# Shaping a nanobody against a nucleoid-associated protein

The target is nucleoid-associated protein A9Q86_08975 from Flavobacteriales, or possibly one domain of it. The modelled site spans an N-terminal helix and the helical and loop segments near the C-terminus.

Target sequence: MFGDMMGMMGKLKETQKKVEATKERLHNVLIDMNSHDEKVKVTITANRTLKSITIDDELLQDKDMLEDYLILTINKAIARATTVHETEVSAVAKEGMPNIPGMDMFK

Starting nanobody: QVQLQESGGGLVQPGGSLRLSCAASGSISVSSDWGWYRQAPGKQREPVAISLYFGIILYAEPVKGRFTISRDNAQNKVYLQMNSLKPEDTAVYYCWLNEFPTGRHSWGQGTQVTVSS

The predicted pose of the binder on its target:
Amino acid sequence: MFGDMMGMMGKLKETQKKVEATKERLHNVLIDMNSHDEKVKVTITANRTLKSITIDDELLQDKDMLEDYLILTINKAIARATTVHETEVSAVAKEGMPNIPGMDMFK
Amino acid sequence: QVQLQESGGGLVQPGGSLRLSCAASGSISVSSDWGWYRQAPGKQREPVAISLYFGIILYAEPVKGRFTISRDNAQNKVYLQMNSLKPEDTAVYYCWLNEFPTGRHSWGQGTQVTVSS
Repeated sequence: MFGDMMGMMGKLKETQKKVEATKERLHNVLIDMNSHDEKVKVTITANRTLKSITIDDELLQDKDMLEDYLILTINKAIARATTVHETEVSAVAKEGMPNIPGMDMFK
Repeated sequence: QVQLQESGGGLVQPGGSLRLSCAASGSISVSSDWGWYRQAPGKQREPVAISLYFGIILYAEPVKGRFTISRDNAQNKVYLQMNSLKPEDTAVYYCWLNEFPTGRHSWGQGTQVTVSS
């Protein structure tokens, strides 16, 4: 039926707009991640853009330790941002695509 | 109607890997959705991974971090990379296609994946 094709095309366009709007909002969602002793502090967006890094002057005395703190803290920030991003975007996608078999089985 | 053909199934030990492939018989719009479903003996067919046309990928919770869906729009193919396989992954795996703009669903005949020591 022509109406079914028109309805699907409109739903796909609406879902695309919502996904794009969600990705734009996630650029403004800030995530703070600290090392266990707070000597390294990282702020990243949920779109995984680093905004700031703060380093305690004590770490400047030991290059290898500084590098390890940075790697650990930044990777934790990226992991958290990735989870936020995937959760928000998949929720919008699931809402917009109800005709996919078994869609309710995705979180 | 589009025909789908799966390949790459087989017998593998726990912890092993397999890569499933699915090819479509004709040109498929890049705006189409692809997916992998599975059906274990005595159970209903369930979704495993869905690749939506706008780049969103959905994974069922039991396979997150272990399975990766990918598509090749130029060759009208979808893949499922299956790592760290477990006995509970044993099932017939089906390729699924939701064609744009018709909304027509197509299913492959399935490929058996068996994870056993």

All structures and outcomes here are computed rather than measured, by predicting each complex and assessing its interface. Each round mutates the template, meaning the best design so far. Mutations are always in the binder, and target residues are marked as such. Numbering runs sequentially along each chain, without an antibody scheme.

## CDR1 and CDR3

Round 1. Does Asp33 to Asn, in CDR1, push affinity up or down?

Result: Up, in the prediction, and this becomes the template. The starting nanobody cannot be placed reliably on the target, whereas the mutant can, with Asn33 just grazing target Met97 and Ile100. Such faint contact suggests that the benefit lies in removing a negative charge near nonpolar side chains.

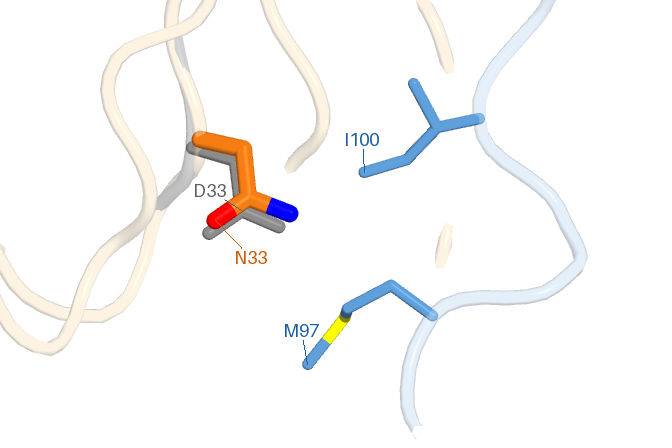
Asp33 to Asn beside target Met97 and Ile100, with the old side chain gray, the new one orange and target residues blue. In every panel, a dashed line is a polar contact in that particular model; a bond that most other predictions lack is treated as absent in the text.

Round 2. Do Pro101 to Leu and Gly103 to Gln, both in CDR3, make the binder less effective?

Result: No, it is predicted to be more effective, and both are kept. Binder Pro101 rested on target Met9, while leucine also reaches Met8. Gly103 only brushed target Met8, while glutamine packs against it and hydrogen-bonds to target Asn99. Tyr53 loses its hydrogen bond to the backbone of target Leu12. Either mutation, or both, could account for the gain.

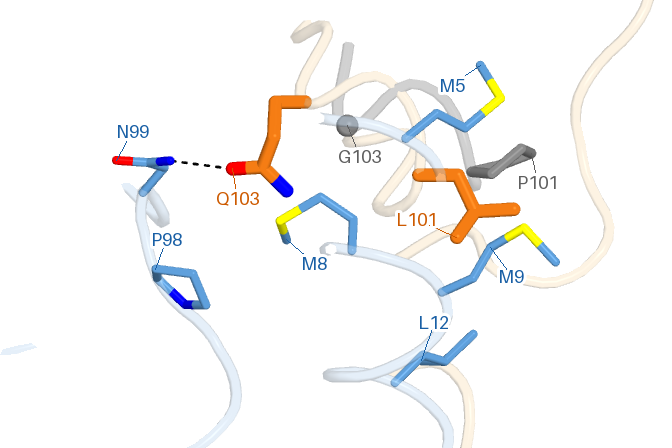
Pro101 to Leu and Gly103 to Gln, with target Met8, Met9, Leu12 and Asn99.

## CDR2 and CDR3 along the target helices

Round 3. Ile56 to Val, in CDR2: good idea or bad idea for binding?

Result: Neither, really. Predicted binding holds steady, and the template stays. Both side chains lie against target Val89 and Ala93, so isoleucine's extra carbon appears dispensable.

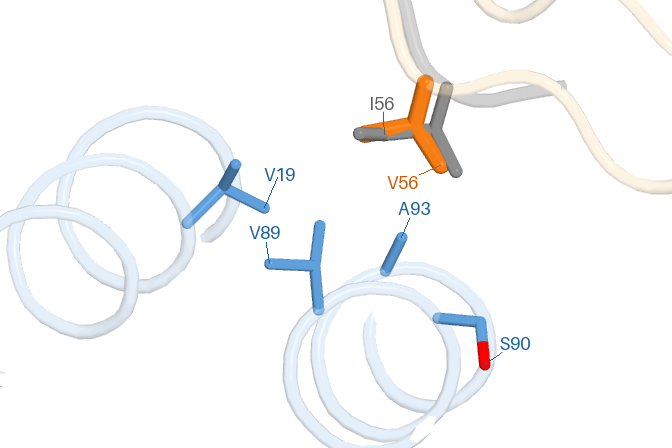
Ile56 to Val, with target Val19, Val89, Ser90 and Ala93.

Round 4. Which way does the neighbouring Ile57 to Leu move affinity?

Result: In neither direction, the prediction suggests, so Ile57 remains. Neither residue keeps up a contact with the target, which fits a position contributing little to the interface.

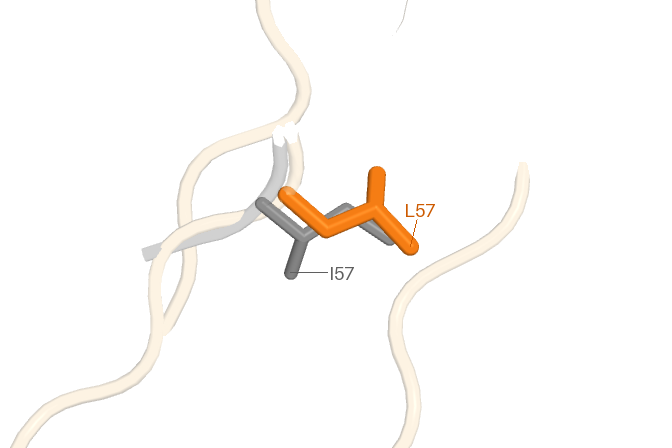
Ile57 to Leu, with no target residue near enough to draw.

Round 5. Does Phe100 to Tyr, in CDR3, weaken the binder?

Result: No, it is modelled as about equally effective, and Phe100 stays. Phenylalanine touches target Met8, Lys11, Leu12 and Met97. Tyrosine trades target Lys11 for Pro98 and hydrogen-bonds to the backbone of target Gly96. That bond may only repay the cost of stripping water from the hydroxyl.

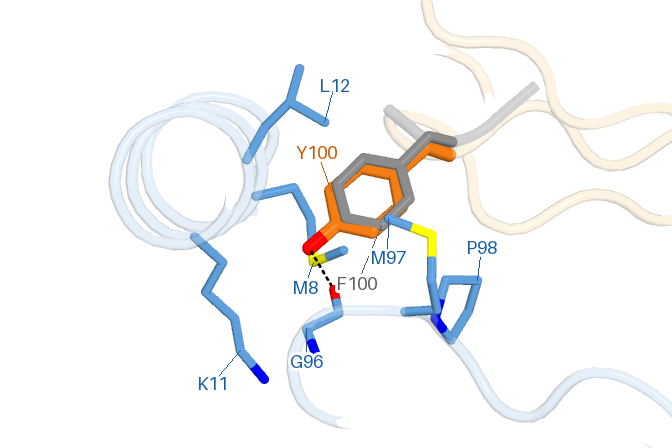
Phe100 to Tyr among target Met8, Lys11, Leu12, Gly96, Met97 and Pro98.

Round 6. Is Ile50 to Leu, in CDR2, a good or a bad move?

Result: Neither. Computed binding is about level, and the mutation is not kept. Both isomers sit against target Phe106. Elsewhere, Ser31 and Phe54 pick up target Leu12 while Phe54 lets go of target Ala93, a reshuffle with no evident net benefit.

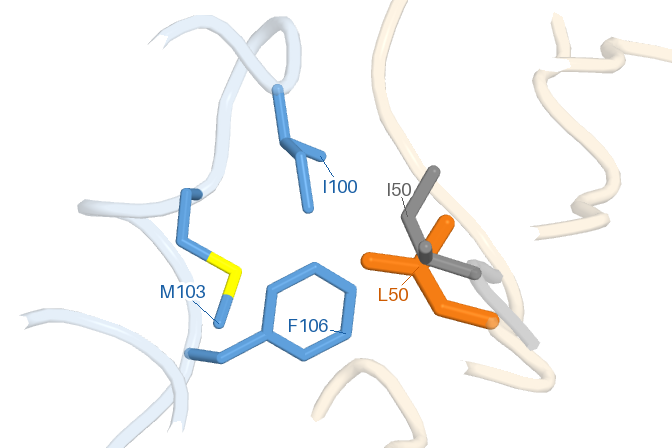
Ile50 to Leu, with target Ile100, Met103 and Phe106.

Round 7. Do Phe54 to Leu in CDR2 and Leu101 to Gln in CDR3 send affinity up or down?

Result: Down, as predicted from the structure, so the template stands. Phe54 spans target Thr15, Gln16, Val19, Ala93 and Met97, whereas leucine retains only Thr15 and Gln16. The polar Gln101 keeps target Met9 but loses Met8. Both positions give up nonpolar packing, and their shares in the decline cannot be separated.

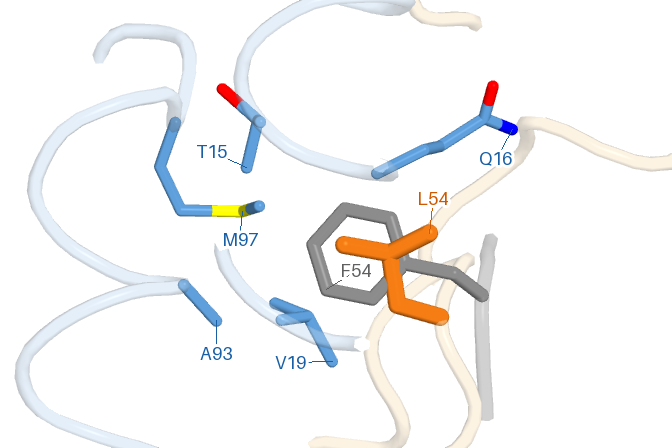
Phe54 to Leu, with target Thr15, Gln16, Val19, Ala93 and Met97.

Round 8. Does Leu101 to Tyr render the binder less effective?

Result: Yes, predicted binding is weaker, and Leu101 stays. Both residues meet target Met8 and Met9, so the contacts do not explain the difference. A rigid ring with a polar tip may suit these methionines less well than leucine does.

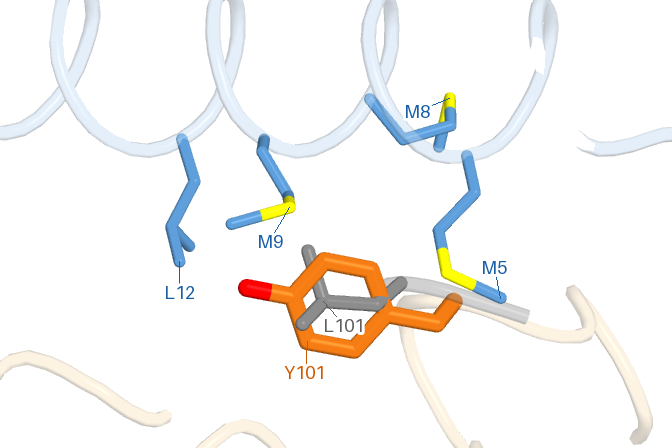
Leu101 to Tyr, with target Met5, Met8, Met9 and Leu12.

Round 9. Tyr53 to Asn, in CDR2: help or hindrance?

Result: Neither, as modelled binding hardly moves, and Tyr53 remains. Tyrosine leans on target Leu12, while asparagine merely skims Leu12 and Met97. Phe54 gains target Leu12 and loses Val19 and Ala93, and Leu58 gains target Lys94. These shifts may compensate for the missing ring.

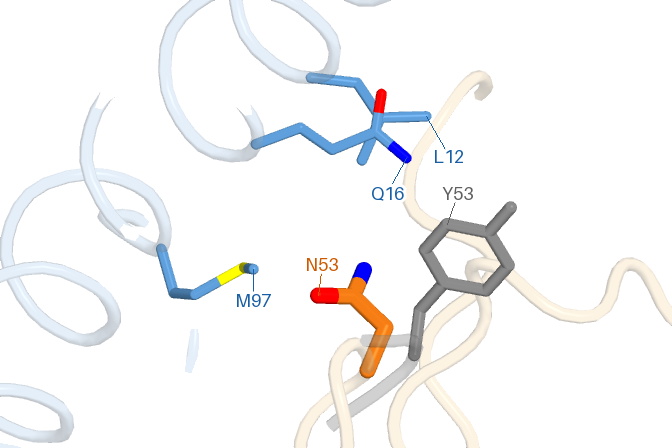
Tyr53 to Asn, with target Leu12, Gln16 and Met97.

## CDR3 and the target loop

Round 10. Would you expect Phe100 to Arg to raise or lower affinity?

Result: It lowers predicted affinity sharply and is discarded. Phe100 lay among target Met8, Lys11, Leu12 and Met97, but the mutant has no dependable binding position. A positive charge is probably unwelcome on a largely nonpolar patch that already holds a lysine.

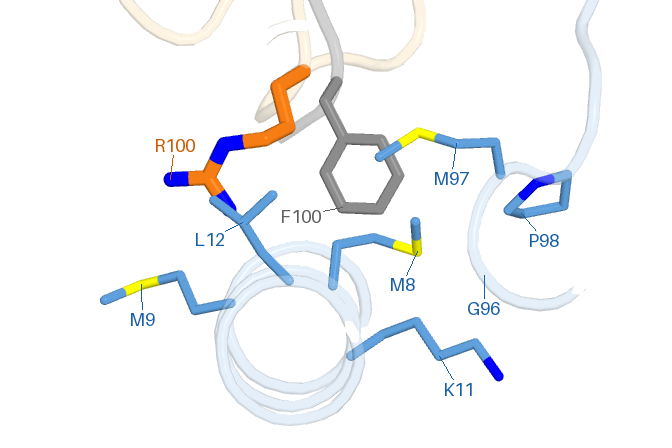
Phe100 to Arg, laid onto the template's pose, with target Met8, Lys11, Leu12 and Met97.

Round 11. Is the binder less effective after His105 to Thr, in CDR3?

Result: Yes, by the prediction, so His105 is retained. Histidine hydrogen-bonds to the backbone of target Asn99 and rests on target Pro101. Threonine makes no lasting contact, probably because it is too short to reach the loop.

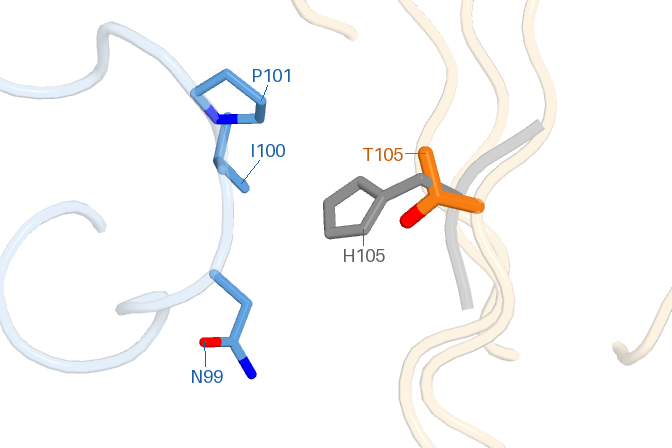
His105 to Thr, with target Asn99, Ile100 and Pro101.

Round 12. Trp96 to Asp, also in CDR3: good idea or bad?

Result: Bad idea; predicted binding drops, and Trp96 stays. Tryptophan covers target Ile100 and Pro101, and with aspartate the binder's placement becomes uncertain. A small, charged group is unlikely to replace a broad ring against these nonpolar residues.

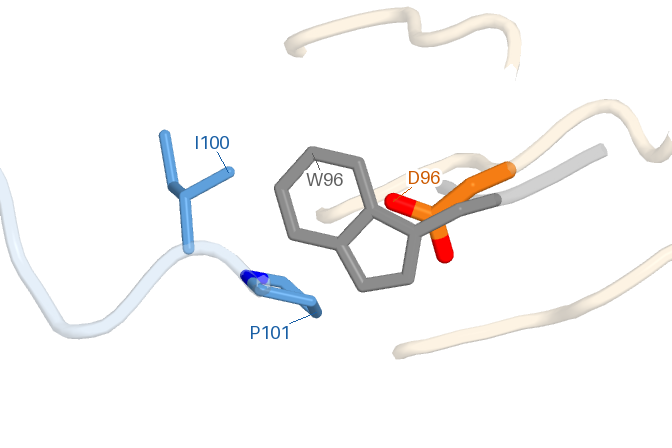
Trp96 to Asp, with target Ile100 and Pro101.

## CDR2 across the site

Round 13. Together, do Leu52 to Met, Phe54 to Leu and Leu58 to Ala push affinity up or down?

Result: Far down in the prediction, and none is kept. In the template, Leu52 meets target Met97, Phe54 bridges from the N-terminal helix to target Ala93 and Met97, and Leu58 touches target Met103 and Phe106. The mutant cannot be docked with confidence. Lost hydrophobic packing is a plausible cause, but no single mutation can be blamed.

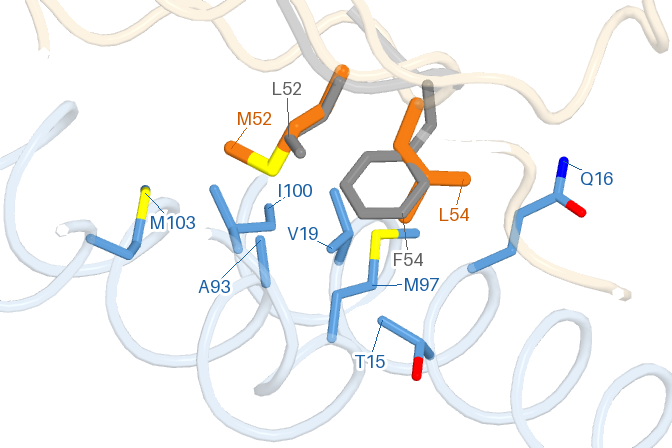
Phe54 to Leu and Leu52 to Met, with target Thr15, Gln16, Val19, Ala93 and Met97.

Round 14. Does Phe54 to Val, on its own, impair binding?

Result: No, predicted binding improves, and Val54 enters the template. Valine keeps target Thr15, Gln16, Val19 and Met97, giving up only Ala93. Meanwhile Tyr53 regains its hydrogen bond to the backbone of target Leu12, and Leu101 now touches that residue too. The compact, branched side chain may let the binder settle closer to the helix.

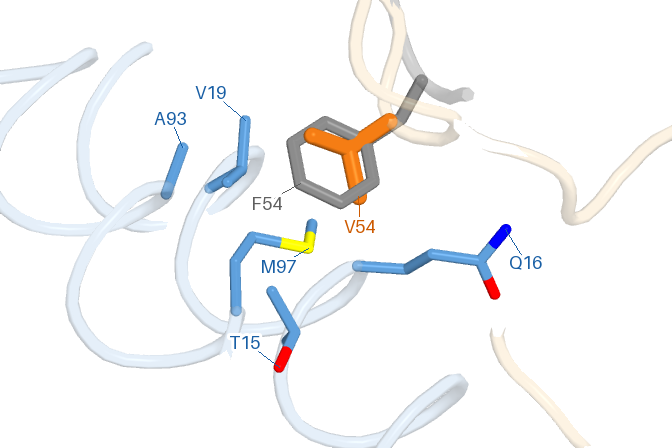
Phe54 to Val, with target Thr15, Gln16, Val19, Ala93 and Met97.

Round 15. Is Leu58 to Arg a good or a bad idea?

Result: Bad; computed binding falls steeply, and Leu58 stays. Leucine nestles among target Ser90, Lys94, Met103 and Phe106, whereas the arginine variant yields no trustworthy arrangement. Its charge probably sits poorly between the lysine and the nonpolar side chains.

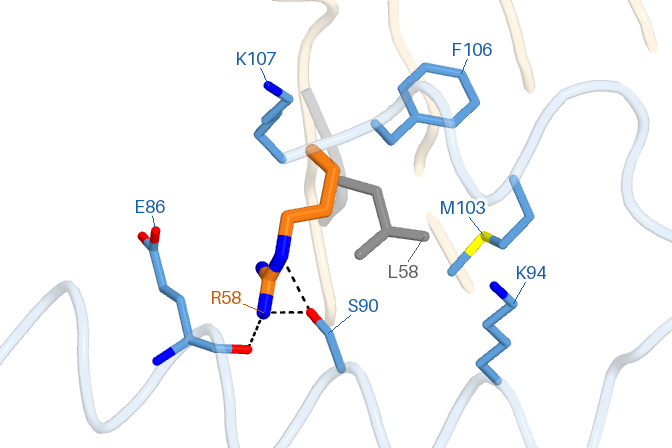
Leu58 to Arg, with target Ser90, Lys94, Met103, Phe106 and Lys107.

Round 16. Which direction does affinity take with Leu58 to Tyr?

Result: Neither, it seems from the prediction, and the template is unchanged. Tyrosine preserves packing with target Ser90, Met103 and Phe106 and hydrogen-bonds to the backbones of target Ser90 and Lys94. Leu52 gains target Ala93, while Ile56 loses target Val19. A ring evidently fits, which points to charge more than size as arginine's problem.

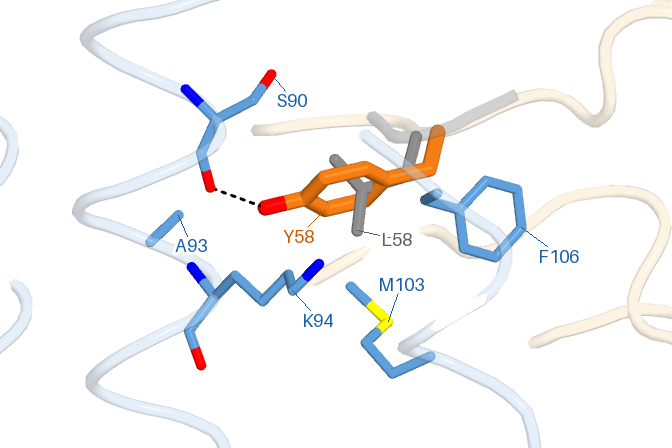
Leu58 to Tyr, with target Ser90, Ala93, Lys94, Met103 and Phe106.

## The CDRs around target Leu12

Round 17. Do Tyr53 to Phe, Ile57 to Pro and Phe100 to Leu leave the binder less effective?

Result: No, it is predicted to bind about as well, and none is adopted. Phe53 keeps target Leu12 and Met97 but loses Gln16 and the backbone hydrogen bond. Pro57, like isoleucine, has no stable contact. Leu100 holds target Leu12 and releases Met8, Lys11 and Met97.

Elsewhere, Leu52 gains target Ala93, while Val54, Ile56 and Leu101 lose target Met97, Val19 and Leu12, respectively. The contacts do not explain why these losses cost so little.

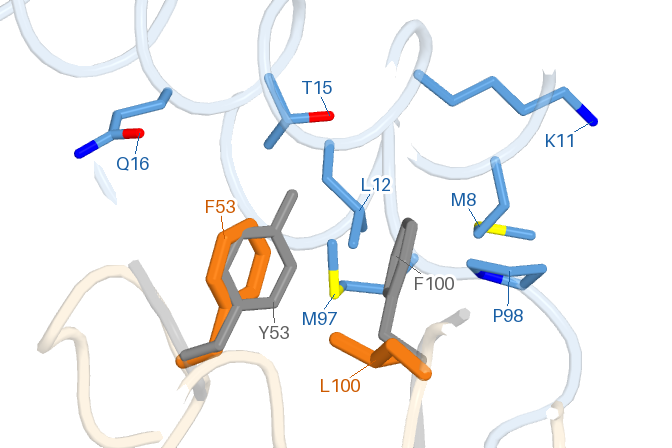
Phe100 to Leu and Tyr53 to Phe, with target Met8, Lys11, Leu12, Gln16 and Met97.

Round 18. Ser31 to Phe in CDR1, with Ile56 to Val and Phe100 to Ala: good idea or bad?

Result: Good idea; predicted affinity rises, and all three are kept. Ser31 touched only target Leu12, whereas phenylalanine covers Met9, Leu12 and Lys13. Val56 retains target Ser90 and Ala93 but loses Val19 and Val89. Ala100 keeps target Leu12 alone, dropping Met8, Lys11 and Met97. The new CDR1 ring may outweigh the one removed from CDR3, but neither mutation is tested alone, and Val56 was neutral on an earlier template.

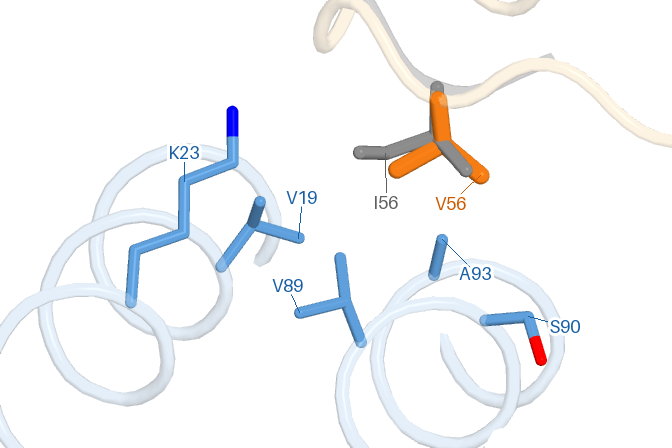
Ile56 to Val, with target Val19, Lys23, Val89, Ser90 and Ala93.

## The whole interface

The round 18 design is the best overall, carrying Phe31, Asn33, Val54, Val56, Ala100, Leu101 and Gln103. It is predicted to bind far better than the starting nanobody, although confidence in its interface is only moderate.

Final nanobody: QVQLQESGGGLVQPGGSLRLSCAASGSISVFSNWGWYRQAPGKQREPVAISLYVGVILYAEPVKGRFTISRDNAQNKVYLQMNSLKPEDTAVYYCWLNEALTQRHSWGQGTQVTVSS

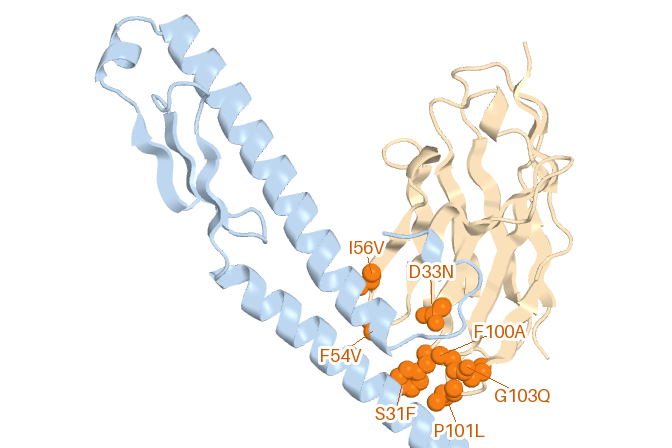
The final complex, with the target pale blue, the binder pale orange and side chains that differ from the start as orange spheres.

## What this target wants from a binder

The predictions favor a broad, mostly nonpolar binding face. Along the target's N-terminal helix, Phe31, Ala100, Leu101 and Gln103 together cover target Met8, Met9, Leu12 and Lys13, and Tyr53 hydrogen-bonds to the backbone. Leucine is preferred to tyrosine at binder position 101. At 54, valine is preferred to phenylalanine and shares target Met97 with Leu52 and Tyr53. At 56, valine or isoleucine suits target Ala93.

Toward the target's C-terminus, the predictions favor the rings of Trp96 and His105 against target Pro101, leucine or tyrosine at binder position 58, and isoleucine or leucine at 50 against target Phe106. The framework contributes too, though it is never varied: Tyr37 hydrogen-bonds to the backbone of target Pro101, and Glu46 and Pro47 meet target Met105.

Binder positions 53 and 57 tolerate change, and 100 accepts uncharged residues of various sizes, the smaller ones tested only in combination. Extra hydrogen bonds do not by themselves ensure a gain. The predictions argue against shortening His105 to threonine and, most consistently, against charge on the nonpolar face, whether aspartate at 33 or 96 or arginine at 58 or 100.